# Editing a nanobody against an Oceanithermus antitoxin domain

The starting design was a nanobody modelled against a helical patch and adjoining loop of the antitoxin Xre-like helix-turn-helix domain-containing protein from Oceanithermus. All structures and binding effects here are model predictions, and experiments might show otherwise.

Target: MPLAHTGVFGPAPILPLRNRKKDYDARAIAEVLGIPLSTLAPILGVDSSTLSRNSATPKIRKRAAELERILRMLEELYGDLDYAVAWLKTPSTRWSEEGSLSAIELMAKEPWGMKLVYQTVANLYRGEPET

Starting nanobody: EVQLVESGGGLVQAGGSLRLSCAASGFTSSKDPRTWYRQAPGKEREWVAAILGSGIKVYADSVKGRFTISRDNSKNTVYLQMNSLKPEDTAVYYCNVFMKGSSGEWVKYWGQGTQVTVSS

In silico complex, binder last:
Amino acid sequence: MPLAHTGVFGPAPILPLRNRKKDYDARAIAEVLGIPLSTLAPILGVDSSTLSRNSATPKIRKRAAELERILRMLEELYGDLDYAVAWLKTPSTRWSEEGSLSAIELMAKEPWGMKLVYQTVANLYRGEPET
Amino acid sequence: EVQLVESGGGLVQAGGSLRLSCAASGFTSSKDPRTWYRQAPGKEREWVAAILGSGIKVYADSVKGRFTISRDNSKNTVYLQMNSLKPEDTAVYYCNVFMKGSSGEWVKYWGQGTQVTVSS
């Protein structure tokens, strides 16, 4: 069920990744993903202390926006935000031999991780075969 | 023991091509991520290209369209075809694998690198 039961032509719902001023909120993002800030920080390209002090820098906004686009595509594919998060957290043989690595872990551990996850999700969203 | 050995580096003129190889031993997993990095003197190591077991490939913007990563599982080897080389591609090129260690933690194993020098 999307948030659309608030009305057909109303303003777009605010995703739970932002504060009331519509700036990205690191604690909200971490809460939605069910991960600690120490895991979120490298996904957003910064260390934990930087993320705690200031989550509104241009670098963080760019990375958070990319993560939001991934979540929106997955939400549309799988029906809700909880399923989108589950997809990101579920270990898969897509990423590793034993299927013990998740997209979240890949994004936290590899500098190319978010770019690859974005490409993968975008291809699934468009229905294109992976290469 | 996990070992990675890069080869194929050398001196080449701008516009030229080189093919780097990364031969692996001590593991046979074809699904763990394999990544090429490079490091120029005085600069931080930067990723260049990666390939996963599924065949998914990702490239840094600076090399997209010029470099191609590929894999030959029968030789446990990953390749980097580098075309249209530029002086700024001059670096030591390293490969790694990101895999589960013996105690269950994810670790990176690195090769010793191969020098690529592109002259103008």
């Amino acid at each position: 069920m999307p948030l659309a039961h608030t009305g057909v032509f109303g303003p777009a719902p605010i995703l739970p990744l932002r504060n009331r001023k519509k700036d990205y909120d690191a604690r909200a993002i971490a809460e939605v993903l069910g991960i600690p800030l120490s895991t979120l920080a490298p996904i957003l390209g910064v260390d934990s202390s930087t993320l705690s002090r200031n989550s509104a820098t241009p670098k963080i906004r760019k990375r958070a926006a990319e993560l939001e686009r991934i979540l929106r595509m997955l939400e549309e594919l799988y029906g809700d935000l909880d399923y989108a998060v589950a997809w990101l957290k579920t270990p898969s043989t897509r990423w590793s031999e034993e299927g013990s690595l998740s997209a979240i872990e890949l994004m936290a551990k590899e500098p190319w991780g978010m770019k690859l996850v974005y490409q993968t999700v975008a291809n699934l969203y468009r229905g294109e075969p992976e290469t | 023991e996990v070992q990675l050995v890069e080869s194929g580096g050398g001196l080449v003129q701008a516009g030229g091509s080189l093919r780097l190889s990364c031969a692996a031993s001590g593991f046979t997993s074809s699904k763990d991520p394999r990544t090429w990095y490079r490091q120029a003197p005085g600069k931080e190591r930067e990723w260049v290209a990666a390939i996963l077991g599924s065949g998914i490939k990702v490239y840094a913007d600076s090399v997209k369209g010029r470099f191609t990563i590929s894999r030959d599982n029968s030789k446990n080897t990953v390749y980097l075809q580098m075309n249209s080389l530029k002086p700024e591609d001059t670096a030591v090129y390293y490969c790694n694998v990101f895999m589960k260690g013996s105690s269950g933690e994810w670790v990176k194993y690195w090769g010793q690198g191969t020098q690529v020098t592109v002259s103008s």

Numbering runs sequentially along each chain, without an antibody scheme. The target's W112 sat at the centre, surrounded by binder P33, T35, W47, A50, L52 and V58. CDR1 lay along target S96 and E97, while F98 and W106 in CDR3 covered target L101. Binder D61 and K108 formed salt bridges with target K115 and E110, respectively. Each step edited the best design so far, called the parent.

## Step 1: A50I and I56Y

The CDR2 pair A50I and I56Y came out far behind the starting design in the prediction. A50 had rested against target W112, and I56 against target L116. The variant could not be placed reliably, so crowding by the larger side chains is only a guess.

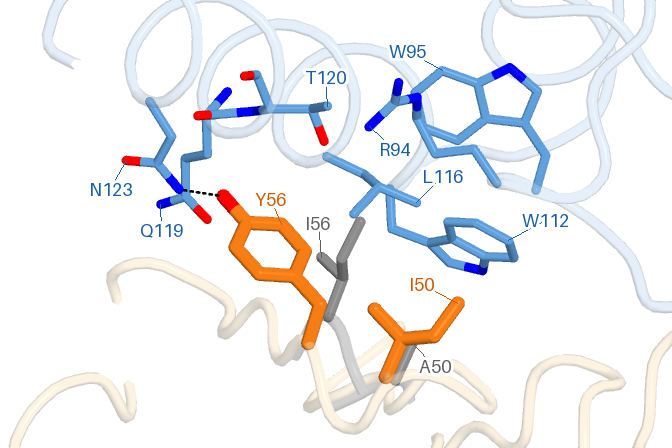
A50I and I56Y near target W112, L116 and Q119, with old side chains gray, new ones orange and target residues blue. Dashes in these pictures mark polar contacts in a single prediction; some don't hold up in repeat predictions, and the text doesn't count them.

## Step 2: A50Y

A50Y alone also fell far behind. No dependable pose emerged, but the space that alanine occupied beside target W112 probably could not take a rigid aromatic ring.

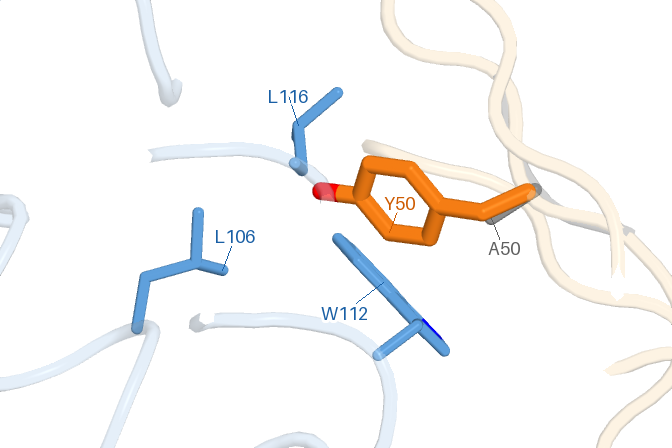
A50Y laid onto the parent's pose, beside target L106, W112 and L116.

## Step 3: D32L and L52F

With D32L in CDR1 and L52F in CDR2, the design landed far behind the parent. D32 had only grazed target S96 and E97, whereas L52 had nestled among target W95, W112 and L116. Phenylalanine may have fitted that hydrophobic cluster poorly, but paired edits and an uncertain pose left the cause open.

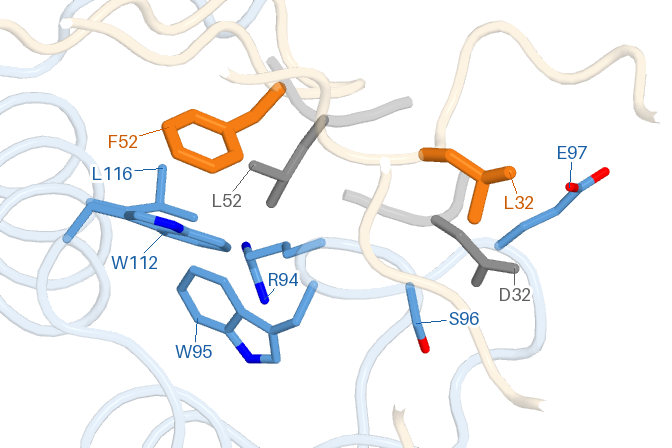
D32L and L52F near target W95, S96, E97, W112 and L116.

## Step 4: P33W, K57L and W106L

The prediction put P33W, K57L and W106L, one in each CDR, behind the parent. W33 kept proline's contact with target W112, added target L101, L106 and E110, and hydrogen-bonded to the target's W95 backbone. However, position 57 lost its backbone hydrogen bond to target Q119, and the binder's new L106 traded target S96, S100 and L101 for K109. Binder L52 also left target W95. These losses may have outweighed the extra packing.

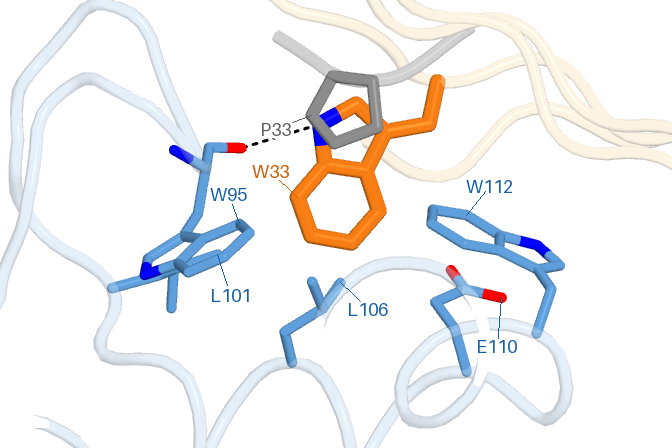
P33W among target W95, L101, L106, E110 and W112.

## Step 5: F98L and K108H

F98L and K108H, both in CDR3, came out ahead in the prediction and were carried forward. L98 stayed against target K109 and E110 but gave up target L101. At position 108, a hydrogen bond to the target's K109 backbone replaced the salt bridge. Binder W106 exchanged target S96 for K109, and binder S54 gained a hydrogen bond to the target's R94 backbone. The new pair may have let CDR3 settle more comfortably around target K109.

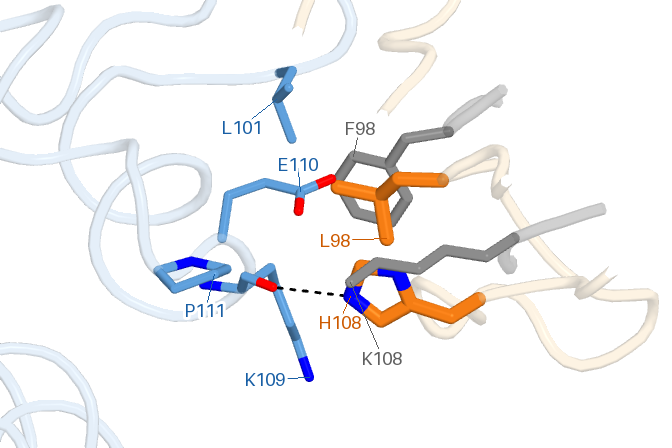
F98L and K108H beside target L101, K109, E110 and P111.

## Step 6: T35I

T35I in CDR1 finished behind the new parent. Threonine had hydrogen-bonded to target W112, whereas isoleucine could only pack there. Binder Y37 and L98 lost target P111 and K109, respectively, although other contacts formed. Either the missing hydroxyl or the added bulk could have been responsible.

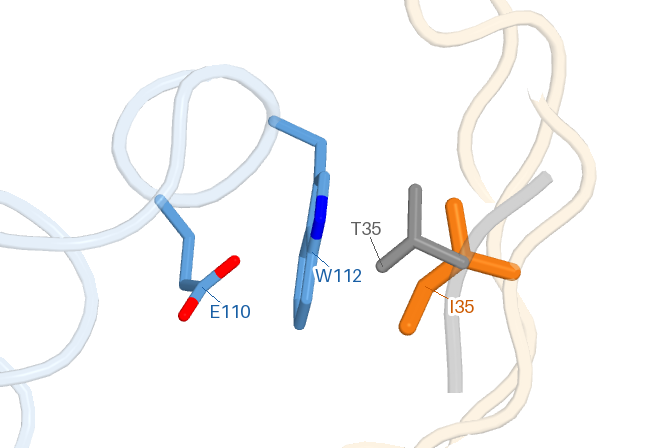
T35I beside target E110 and W112.

## Step 7: L98F

The reversion L98F left the design far behind. Phenylalanine touched target K109 and E110 just as leucine had, but binder W106 lost target K109. Leucine therefore mattered in the prediction, at least alongside H108, perhaps because a ring disturbed neighbouring CDR3 packing.

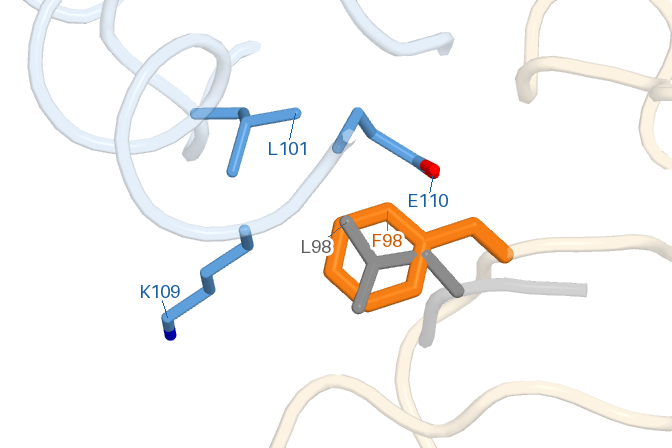
L98F near target L101, K109 and E110.

## Step 8: L98I

L98I came out behind as well. Both isomers met target K109 and E110, so the contacts did not explain the difference. Branching closer to the backbone may have suited this site less well.

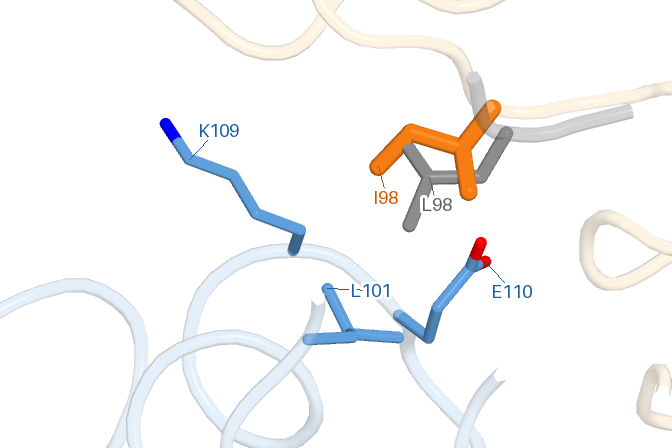
L98I near target L101, K109 and E110.

## Step 9: V58L

V58L in CDR2 ran about level with the parent and was not kept. Leucine added target L116 to valine's contacts with target W112 and K115. Hydrogen bonds to target K109 and E110 appeared, but binder D61 lost its salt bridge and binder K64 approached the like-charged target K115. Gains and losses plausibly cancelled.

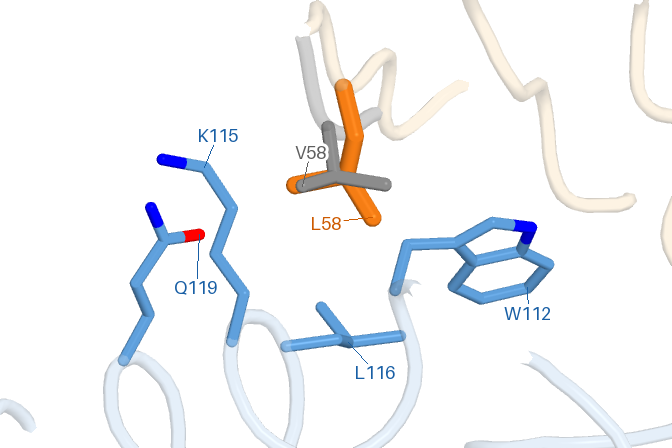
V58L beside target W112, K115, L116 and Q119.

## Step 10: A50L and I56H

Together, A50L and I56H made little difference to the prediction, and the parent stayed. L50 reached target L116 as well as W112, while position 56 moved from target L116 to Q119. Binder Y37 took over from T35 in hydrogen-bonding to target W112, which binder L52 no longer touched. Position 50 could thus accept something larger than alanine in this pairing, apparently by rearranging its neighbours.

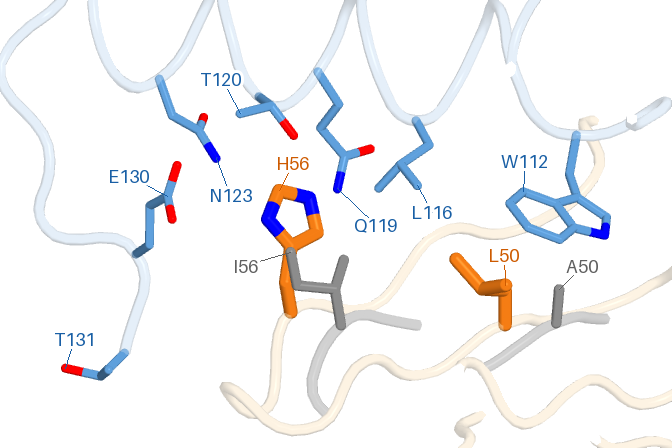
A50L and I56H near target W112, L116, Q119 and N123.

## Step 11: Y59R and L98G

Y59R in CDR2 with L98G in CDR3 dropped far behind, and the complex could not be modelled with confidence. Y59 had made a backbone hydrogen bond to target K115. Arginine might have repelled that lysine, while glycine removed the side chain lying against target K109 and E110. Neither effect was isolated.

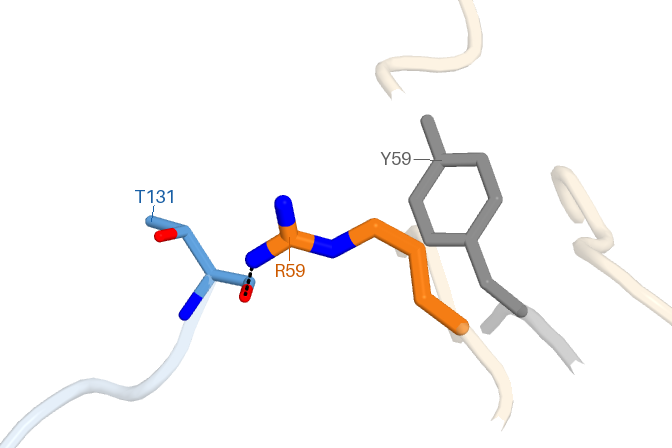
Y59R with target T131.

## Step 12: G55N

G55N in CDR2 moved ahead in the prediction, giving a new parent. Neither residue contacted the target steadily, so the effect was presumably indirect, perhaps through loop shape. Binder S54 lost its hydrogen bond to target R94, while CDR1 engaged more fully: S30 and D32 hydrogen-bonded to target E97, and K31 packed against target S96.

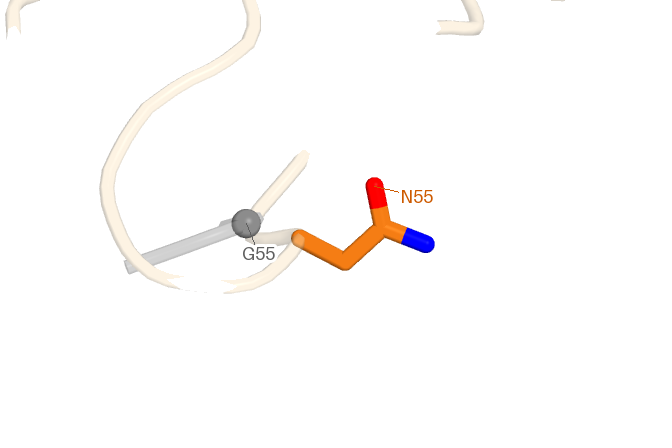
G55N, with no target residue near enough to draw.

## Step 13: S29G, D32E and G53L

S29G and D32E in CDR1, with G53L in CDR2, came out behind. L53 gained packing against target S96 and E97, but G29 made no steady contact, and the CDR1 contacts just gained disappeared. E32 sat near target E98, suggesting that the longer acid was repelled by this acidic loop.

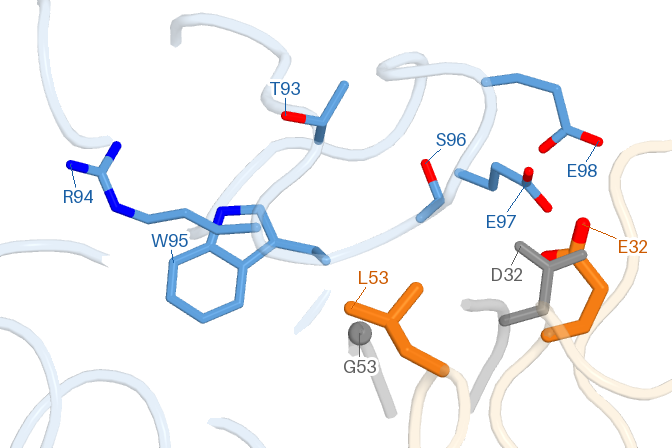
D32E and G53L along the target loop from T93 to E98.

## Step 14: T35I, V58I and H108K

Combining T35I, V58I and H108K put the design far behind the parent. I35 lost threonine's hydrogen bond to target W112, I58 added target L116, and K108 recovered the salt bridge with target E110. Binder S30, K31 and P33 all lost contacts. T35I had already trailed alone and probably contributed, and the restored salt bridge did not rescue the combination.

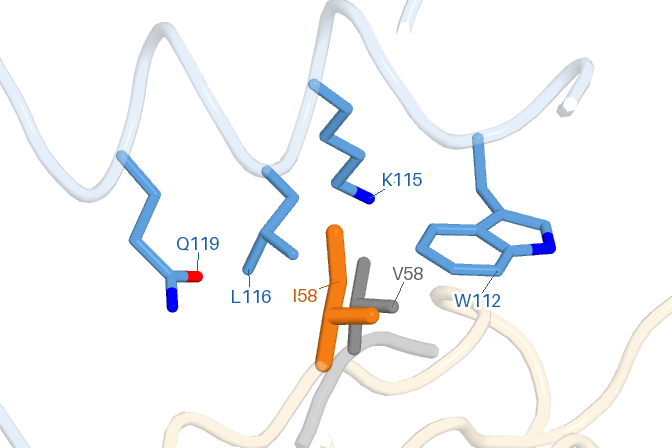
V58I beside target W112, K115, L116 and Q119.

## Step 15: T35V and W106I

T35V with W106I came out ahead in the prediction, and both were kept. V35 packed against target W112 while framework Y37 supplied the hydrogen bond, so threonine's hydroxyl was dispensable here. Valine is close to threonine in size, which hints that isoleucine's trouble was bulk. I106 kept target L101 and K109, exchanging target S96 and S100 for E105. Binder L98 joined the packing around target W112 as binder L52 and V58 left it. Neither edit could be credited alone.

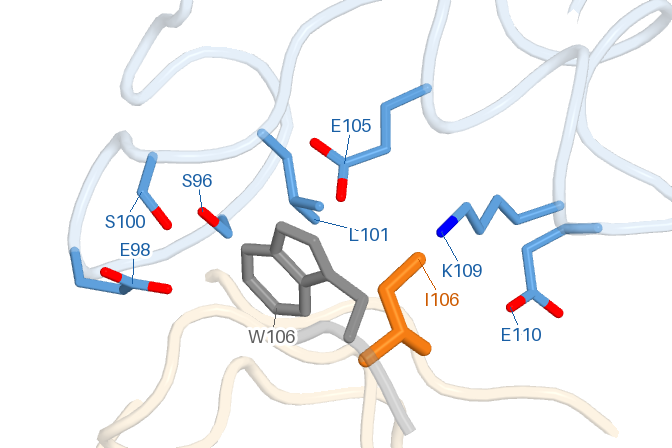
W106I near target S96, S100, L101, E105 and K109.

## Step 16: P33I, S54D and I56T

P33I, S54D and I56T together pulled ahead of the parent and were retained. Where proline had touched only target W112, I33 also reached target W95, L106 and L116, a good chemical match for an aliphatic side chain. T56 gave up target L116 and T120, kept Q119 and hydrogen-bonded to target N123. D54 made no steady contact, and binder D32 lost its bond to target E97. Fuller hydrophobic packing and a polar rim plausibly helped, though their shares were not separated.

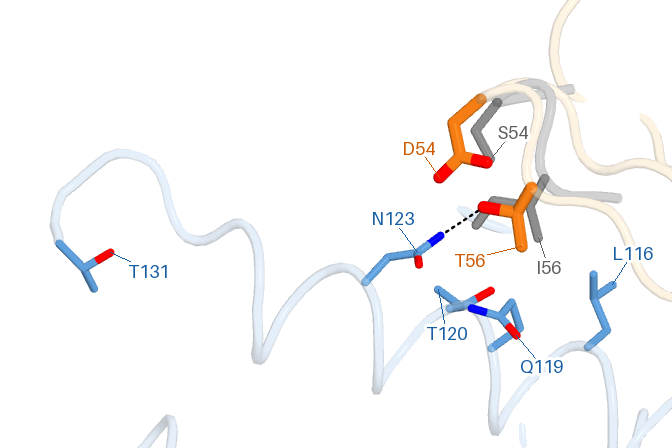
I56T and S54D near target L116, Q119, T120, N123 and T131.

## The resulting design: P33I, T35V, S54D, G55N, I56T, F98L, W106I and K108H

This was the best design overall, far ahead of the start in the prediction and with a confidently modelled interface.

Final nanobody: EVQLVESGGGLVQAGGSLRLSCAASGFTSSKDIRVWYRQAPGKEREWVAAILGDNTKVYADSVKGRFTISRDNSKNTVYLQMNSLKPEDTAVYYCNVLMKGSSGEIVHYWGQGTQVTVSS

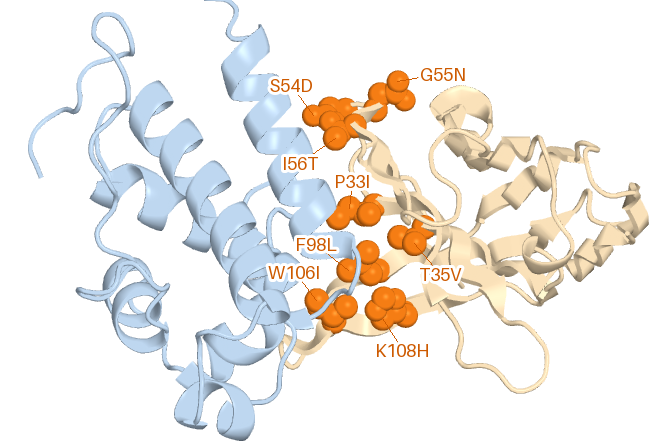
The whole final complex, with the target pale blue, the binder pale orange and side chains that differ from the start as orange spheres.

## What this target wants from a binder

The predictions favored enclosing target W112 and its hydrophobic neighbours with modest aliphatic side chains: binder I33, V35, A50, L52, V58 and L98, supported by framework W47 and a hydrogen bond from Y37. The clearest preference was for leucine over phenylalanine or isoleucine at 98.

Around that core, they favored polar partners: binder S29 for target E97, T56 for target N123, D61 for target K115, K100 for target E105 and H108 for target E110. Binder I106 covered target L101 and K109, and asparagine was preferred to glycine at 55 without any steady contact.

They disfavored tyrosine at binder position 50 and isoleucine at 35. Aromatic rings at 33 or 52, tyrosine at 56 and glutamate at 32 also warrant caution, although these were only tried alongside other edits.